# Nanobody substitutions against an SCP domain

The target is an SCP domain-containing protein from Actinomycetota.

Target sequence: MVLTAPQAVALKAPAEYAQQAVTSTNLQRSDNGLRTLADDKCLARAAVRQAKAMAAREEMFHQDIYAVLRKCRLREAGENVAYGFDTGASVVADGWMNSPEHRANILRSSYNRVGIGAVQAADGTWYAAQVFGRR

Starting nanobody, numbered sequentially along the chain: QVQLVESGGGLVQAGGSLRLSCAASGFTGPPIATHWYRQAPGKEREWVAAINSETGETHYADSVKGRFTISRDNAKNTVYLQMNSLKPEDTAVYYCNVTSWLTPSSVEAYWGQGTQVTVSS

Computed backbone of the complex, before any changes:
């Protein structure tokens, strides 16, 4: 028996998780008749920084979203955070979309940008941040 | 509908004073901060002053420190820019930019349409 599958799952890169989450976010928006969000480098950096902070503290919390709005020169900004979902697809489809406030952020028609970051904590738990904007 | 209305601009001689107002309405949540910017003809928009709505803390560009004062009237949801010792270099269209909470996890910002300040020699 080959034991490569469990090791492959354990070695999944944070960038792959984040990309799955961006793709899943845009599938949910398309399924609800909304335009897709452009992947934004400024928002992605803010999301990665937040996911790192949450994973290091092993605590879920929001970053200063007003600071993100100003740094990324946005007219609107919003954030979803989560922990404990093993894939980028699941954090969106099974997590955020099943929470009314998080779902409202994903389906807000005025957003046109997104950045997602994810970091695995020392205990193997994934922490993810999803940052939205309107430029 | 969110509305920002700047007022108080006009023509004034060098050394004079003006008070600008930025009246905000229609925002969903409480205000976070108000900034004043200005733009002279042919120049880029530049930052002038800011007030944090929660703490009252104020900040100013070096070019206006000691001459301009930003303040807030919470009852009227209005921010003021008191401009003293005006110079011809202060001639510009002045804009307010207001940011407020939309939800506990999101924010929105709006620009006013501007008010003209002209300082004659």
């Amino acid at each position: 028996m080959v034991l490569t599958a469990p090791q492959a799952v354990a070695l999944k890169a944070p960038a792959e998780y984040a990309q799955q989450a961006v793709t899943s976010t845009n599938l949910q928006r398309s399924d609800n008749g909304l335009r897709t969000l452009a992947d934004d480098k400024c928002l992605a950096r803010a999301a990665v920084r937040q996911a790192k902070a949450m994973a290091a503290r092993e605590e879920m919390f929001h970053q200063d979203i007003y600071a993100v709005l100003r740094k990324c020169r946005l007219r609107e900004a919003g954030e979803n955070v989560a922990y404990g979902f093993d894939t980028g697809a699941s954090v969106v489809a099974d997590g955020w979309m099943n929470s009314p406030e998080h779902r409202a952020n994903i389906l807000r028609s005025s957003y046109n940008r997104v950045g997602i970051g994810a970091v695995q904590a020392a205990d193997g738990t994934w922490y993810a941040a999803q940052v939205f904007g309107r430029r | 509908q969110v509305q920002l209305v700047e007022s108080g601009g006009g023509l004034v001689q060098a050394g004079g004073s003006l008070r600008l107002s930025c009246a905000a309405s229609g925002f969903t949540g409480p205000p976070i901060a108000t900034h004043w910017y200005r733009q002279a003809p042919g120049k880029e928009r530049e930052w002038v002053a800011a007030i944090n709505s929660e703490t009252g803390e104020t900040h100013y560009a070096d070019s206006v420190k000691g001459r301009f004062t930003i303040s807030r009237d919470n009852a009227k949801n209005t921010v003021y820019l008191q401009m003293n010792s005006l110079k011809p270099e202060d001639t510009a269209v002045y804009y307010c930019n207001v940011t407020s909470w939309l939800t506990p996890s999101s924010v929105e910002a709006y620009w006013g349409q501007g008010t003209q300040v002209t300082v004659s020699s």

Every structure and outcome here comes from computation, and none has been measured in an experiment.

## The CDR3 strand

Round 1. Is E108R/A109Q a help, a hindrance, or neither for binding the target?

Prediction: A help. Binder E108 sits near the similarly charged target E76, whereas arginine forms a salt bridge with it, despite the target's own R108 nearby. Binder Q109 keeps alanine's backbone hydrogen bond with target R75, trades packing against L69 for R75, and adds a hydrogen bond to the backbone of target L74. Binder H35 stops resting against target R70. Either substitution could account for the gain, and both are carried forward.

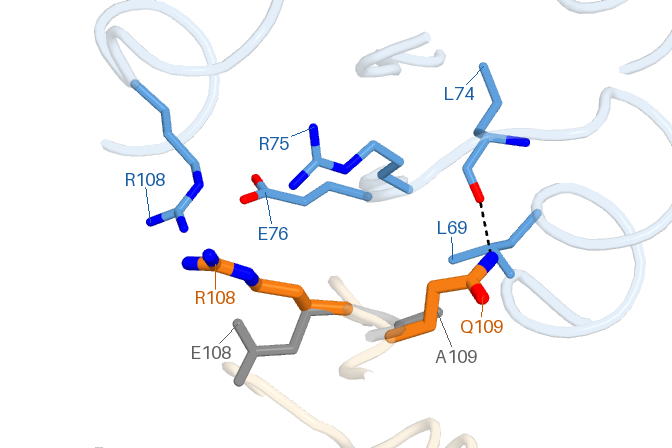
E108R/A109Q near target L69, L74, R75, E76 and R108, with old side chains gray, new ones orange and target residues blue. These views use one predicted model apiece and draw its polar contacts as dashes; a bond that most other predictions lack is treated as absent in the text.

Round 2. If S106D is added, does the nanobody lose grip on the target?

Prediction: Yes, its grip loosens greatly. Binder S106 only grazes target A77, G78, N105 and Y111. The variant cannot be placed reliably, so its contacts are unknown. Aspartate may be too large, or too costly to shield from water, this close to the target's strand.

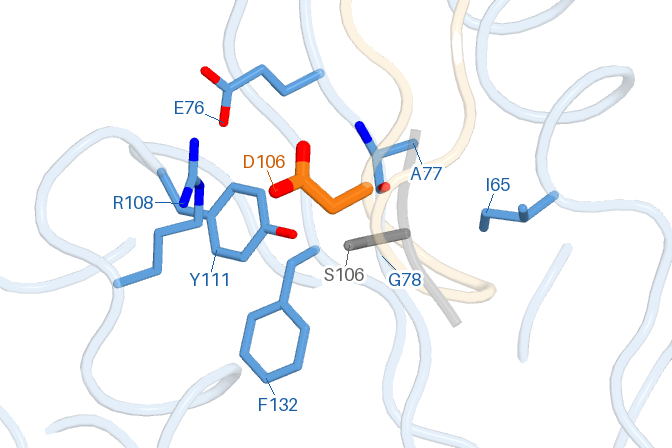
S106D laid onto the earlier design's pose, near target A77, G78 and Y111.

Round 3. Does R108L rate as positive, negative, or null for affinity?

Prediction: Negative, most likely. Leucine still lies against target E76 but cannot form the salt bridge. It also removes the repulsion from target R108, so pairing with E76 appears to be worth more than that repulsion costs.

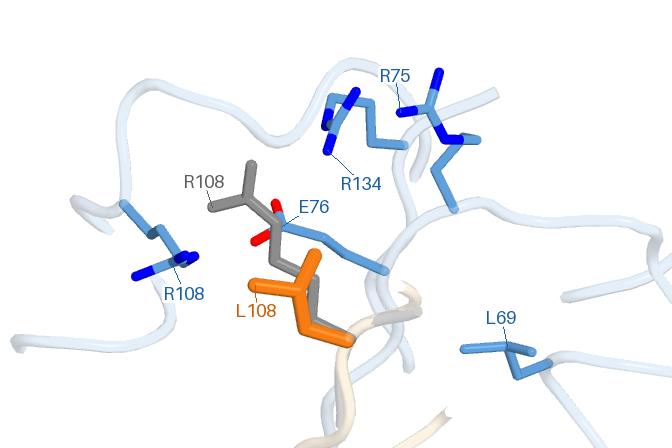
Binder R108L near target R75, E76 and R108.

Round 4. Does the S105T/S106A variant hold on to the target more tightly?

Prediction: Seemingly not; its grip loosens sharply. Binder T105 retains the contact with target H62, the backbone pairing with E79 and the hydrogen bond to target N105, but loses serine's extra bond to the E79 backbone. Binder A106 brushes the same residues as before. The missing bond may matter, though the two substitutions cannot be judged separately.

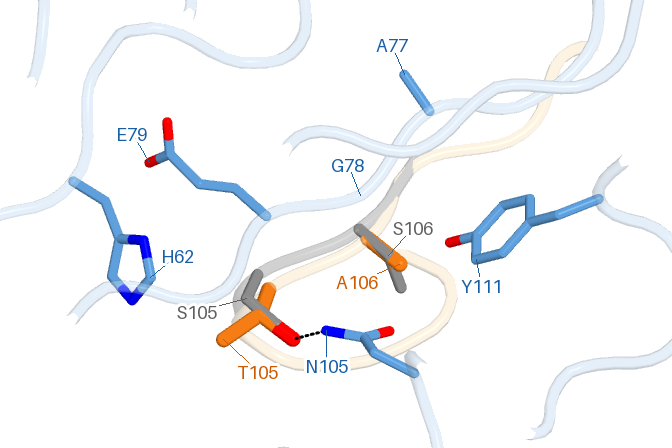
S105T/S106A near target H62, G78, E79 and N105.

Round 5. What is the verdict on S105G for binding: help, hindrance, or neither?

Prediction: A large hindrance. Glycine preserves the backbone pairing with target E79 but gives up the side-chain contacts with target H62, E79 and N105. New contacts from binder L102 to target E76 and binder S106 to target N105 do not compensate. A polar side chain probably helps anchor the loop here, and glycine may also make it floppier.

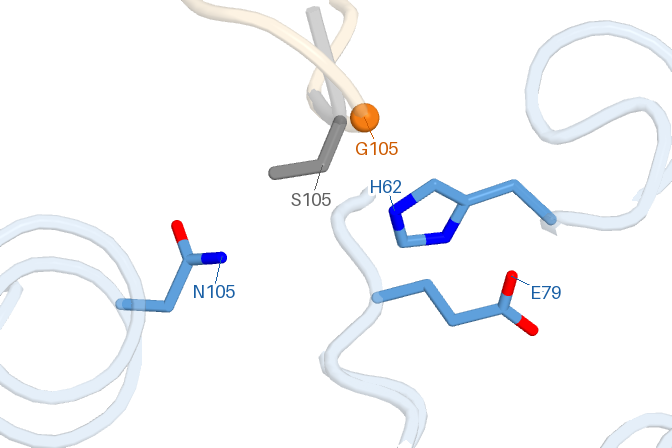
S105G near target H62, E79 and N105.

Round 6. Would a V107H variant lose grip on the target?

Prediction: Yes, by a wide margin. Binder V107 nestles among target I65, L69 and A77 while pairing with the A77 backbone. No dependable arrangement emerges with histidine, whose larger, polar ring probably fits this hydrophobic patch poorly.

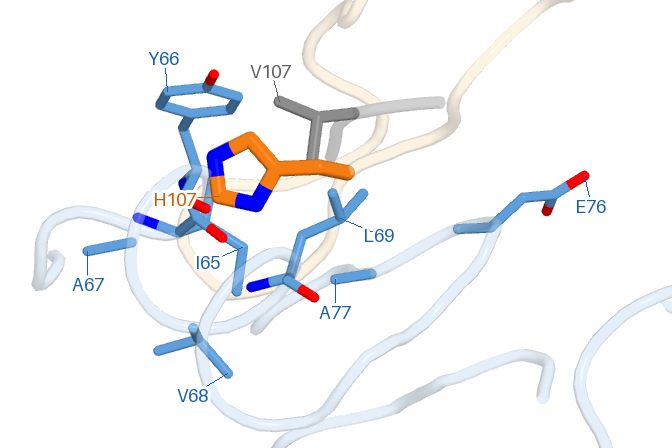
V107H laid onto the earlier design's pose, near target I65, Y66, L69 and A77.

## The base and edge of CDR3

Round 7. Is T99G positive, negative, or null for affinity?

Prediction: Positive, most likely. Binder T99 presses against target Y66, which glycine hardly reaches. Contacts appear elsewhere, however: binder H35 packs against target R70, framework Y37 hydrogen-bonds to that same arginine, and binder V107 meets Y66. Removing the side chain may let the target's helix settle closer. T99G joins the best design so far.

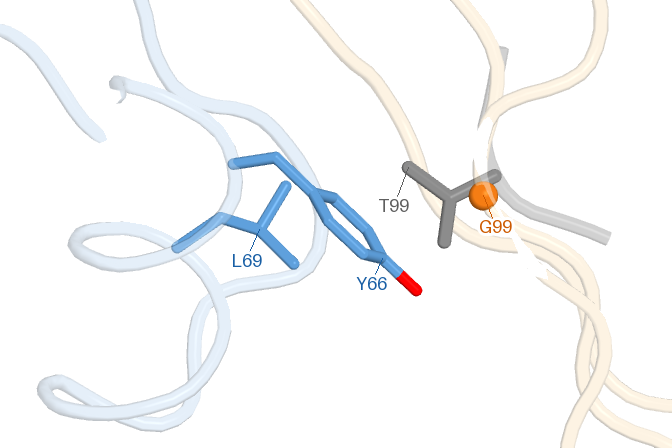
T99G near target Y66 and L69.

Round 8. Does the nanobody hold on more tightly with Q109A?

Prediction: Seemingly not; its grip loosens. Alanine still touches target L69 and pairs with the R75 backbone, but loses glutamine's packing against R75 and its hydrogen bond to the backbone of target L74. This reversal isolates one substitution from round 1 and suggests that glutamine's reach and amide group are useful in themselves.

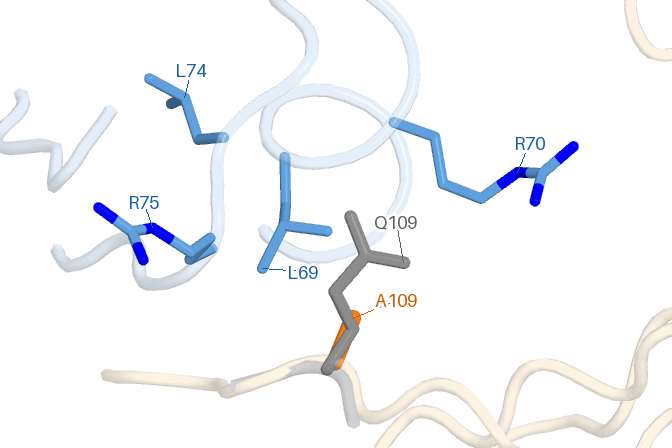
Q109A near target L69, L74 and R75.

Round 9. Does S105N help binding, hinder it, or do neither?

Prediction: Neither, really. In the best design so far, binder S105 pairs with the target E79 backbone and hydrogen-bonds to target N105. Asparagine does both, and restores the contact with target H62 and the extra E79 bond seen in earlier models. These additions bring no clear gain, so serine stays.

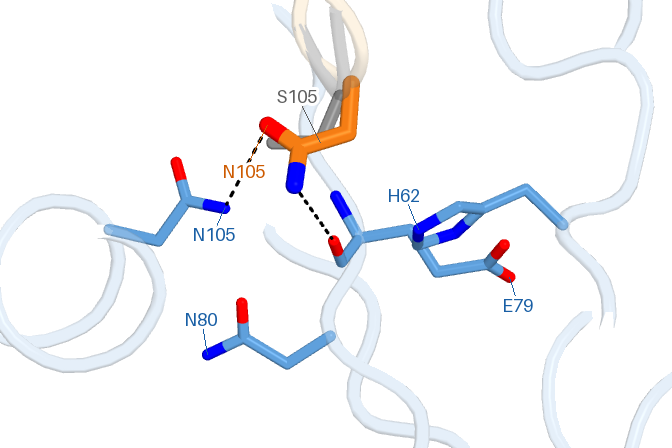
Binder S105N near target H62, E79, N80 and N105.

## CDR1 and CDR3 side chains

Round 10. If the H35Y/V107I variant is made, does it lose grip on the target?

Prediction: Yes, its grip weakens greatly. Binder Y35 lies against target Y66 and R70 but lacks histidine's hydrogen bonds to both. Binder I107 keeps its helix contacts and backbone pairing, yet no longer packs against target A77, and binder W101 loses touch with target I65. Extra bulk may disturb the fit, but neither substitution can be blamed alone.

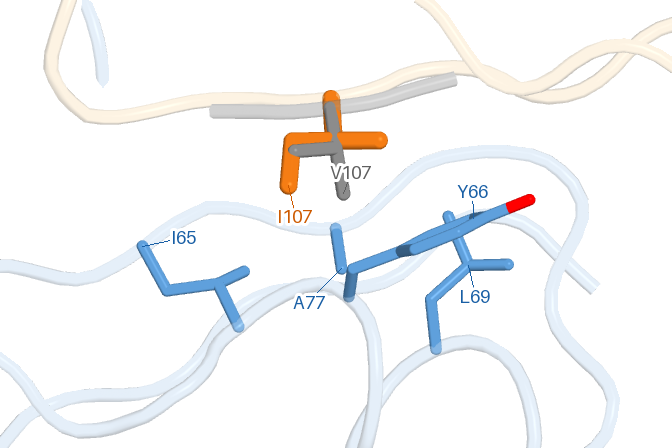
The V107I substitution near target I65, Y66, L69 and A77.

Round 11. How does P31I rate for affinity: positive, negative, or null?

Prediction: Positive, most likely. Neither proline nor isoleucine at this CDR1 position makes lasting contact with the target, so the contacts do not explain the gain. Replacing a rigid proline might help the loop present binder I32 and A33 to target Y66, but that is conjecture. P31I is carried forward.

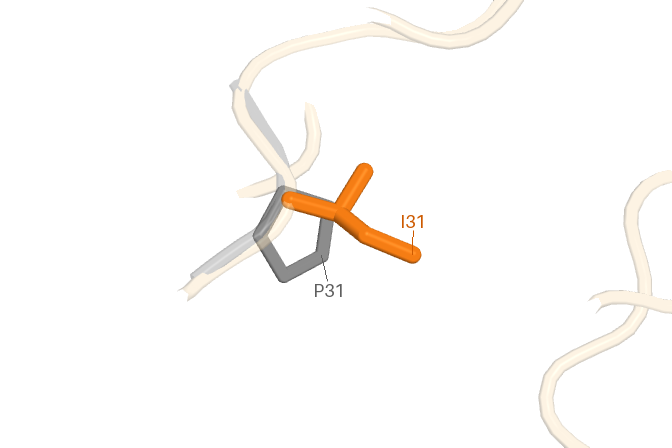
P31I, with no target residue close enough to be drawn.

Round 12. Does W101Y/R108K give a tighter hold on the target?

Prediction: Seemingly not; the grip stays similar. Binder Y101 loses tryptophan's contact with target I65. Binder K108 keeps the salt bridge to target E76 without the close approach to target R108. Both changes may be harmless, or their effects may cancel. Neither is kept.

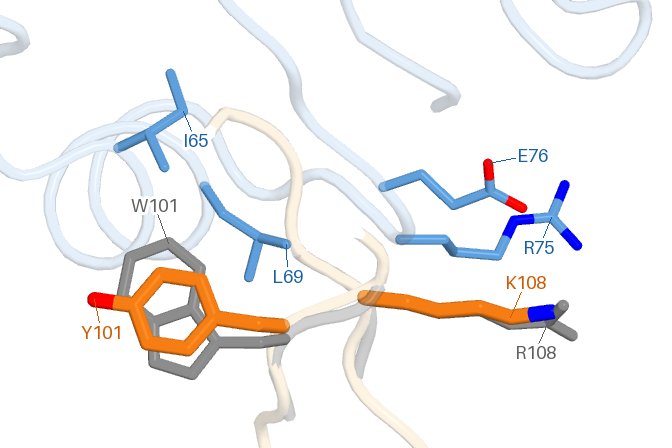
W101Y/R108K near target I65, L69, R75 and E76.

Round 13. Is G99L a help, a hindrance, or neither for binding?

Prediction: A major hindrance. Binder G99 only skims target Y66, and with leucine the model finds no trustworthy placement. Since glycine also outperforms threonine, the likely reading is that Y66 needs free space here.

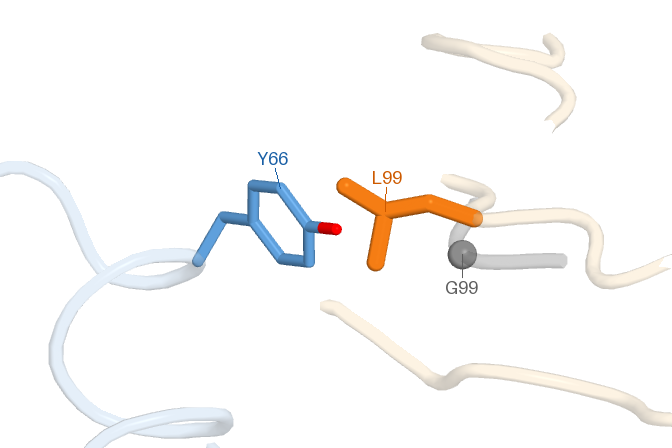
G99L near target Y66.

Round 14. Would the nanobody lose grip with V107F?

Prediction: Yes, a great deal. Binder V107 now fits among target I65, Y66, L69 and A77, while the phenylalanine variant has no reliable bound structure. Being hydrophobic is apparently not enough, and the ring is probably too big for the space between helix and strand.

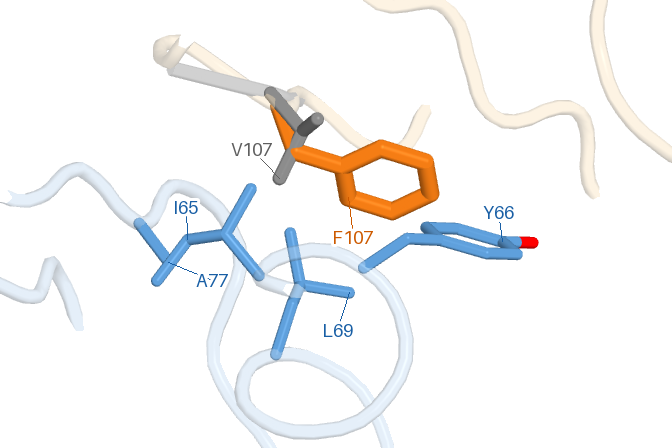
V107F laid onto the earlier design's pose, near target I65, Y66, L69 and A77.

Round 15. Is the effect of V107E on affinity positive, negative, or null?

Prediction: Strongly negative, most likely. The complex is too uncertain to read new contacts from. In valine's place, glutamate would bring a charge among target I65, Y66, L69 and A77, presumably giving up water with no opposite charge to compensate.

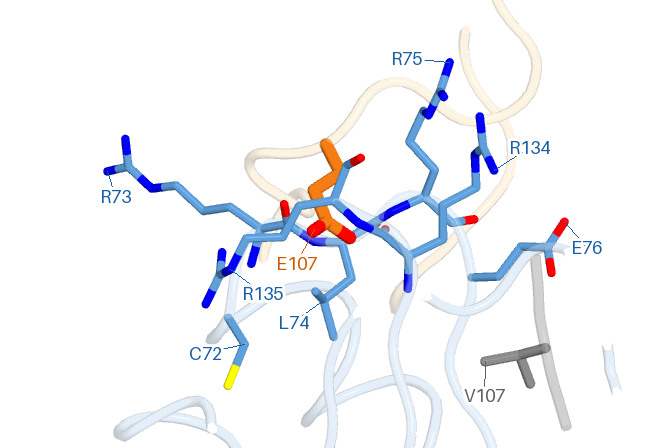
V107E laid onto the earlier design's pose, with target L74, R75, E76 and R134.

## The whole interface

The best design overall carries P31I/T99G/E108R/A109Q. It is predicted to bind far better than the starting nanobody, and its interface is modelled with confidence.

Final sequence: QVQLVESGGGLVQAGGSLRLSCAASGFTGPIIATHWYRQAPGKEREWVAAINSETGETHYADSVKGRFTISRDNAKNTVYLQMNSLKPEDTAVYYCNVGSWLTPSSVRQYWGQGTQVTVSS

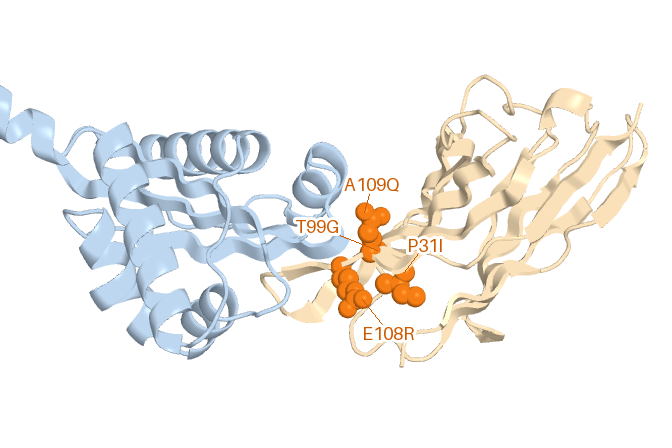
The final complex, with the target pale blue, the binder pale orange and the side chains that differ from the start as orange spheres.

The predictions favor a CDR3 whose backbone pairs with target E79, A77 and R75 through binder positions 105, 107 and 109. Position 105 suits a small hydrogen-bonding side chain, serine or asparagine, and 107 suits compact, hydrophobic valine. A positive charge at 108 complements target E76, while glutamine at 109 reaches the backbone of target L74.

Against the target's helix, the favored design sets binder I32, A33 and H35 on Y66, binder H35 and Y37 on R70, and binder W101 on I65. Glycine at binder position 99 appears to leave room for this helix, and isoleucine is preferred to proline at 31 for reasons that remain unclear.

In the binder, the predictions argue against bulk at 99, glycine at 105, aspartate at 106, rings or a negative charge at 107, and loss of the positive charge at 108. The pairs S105T/S106A and H35Y/V107I are also disfavored, although their individual substitutions remain untested.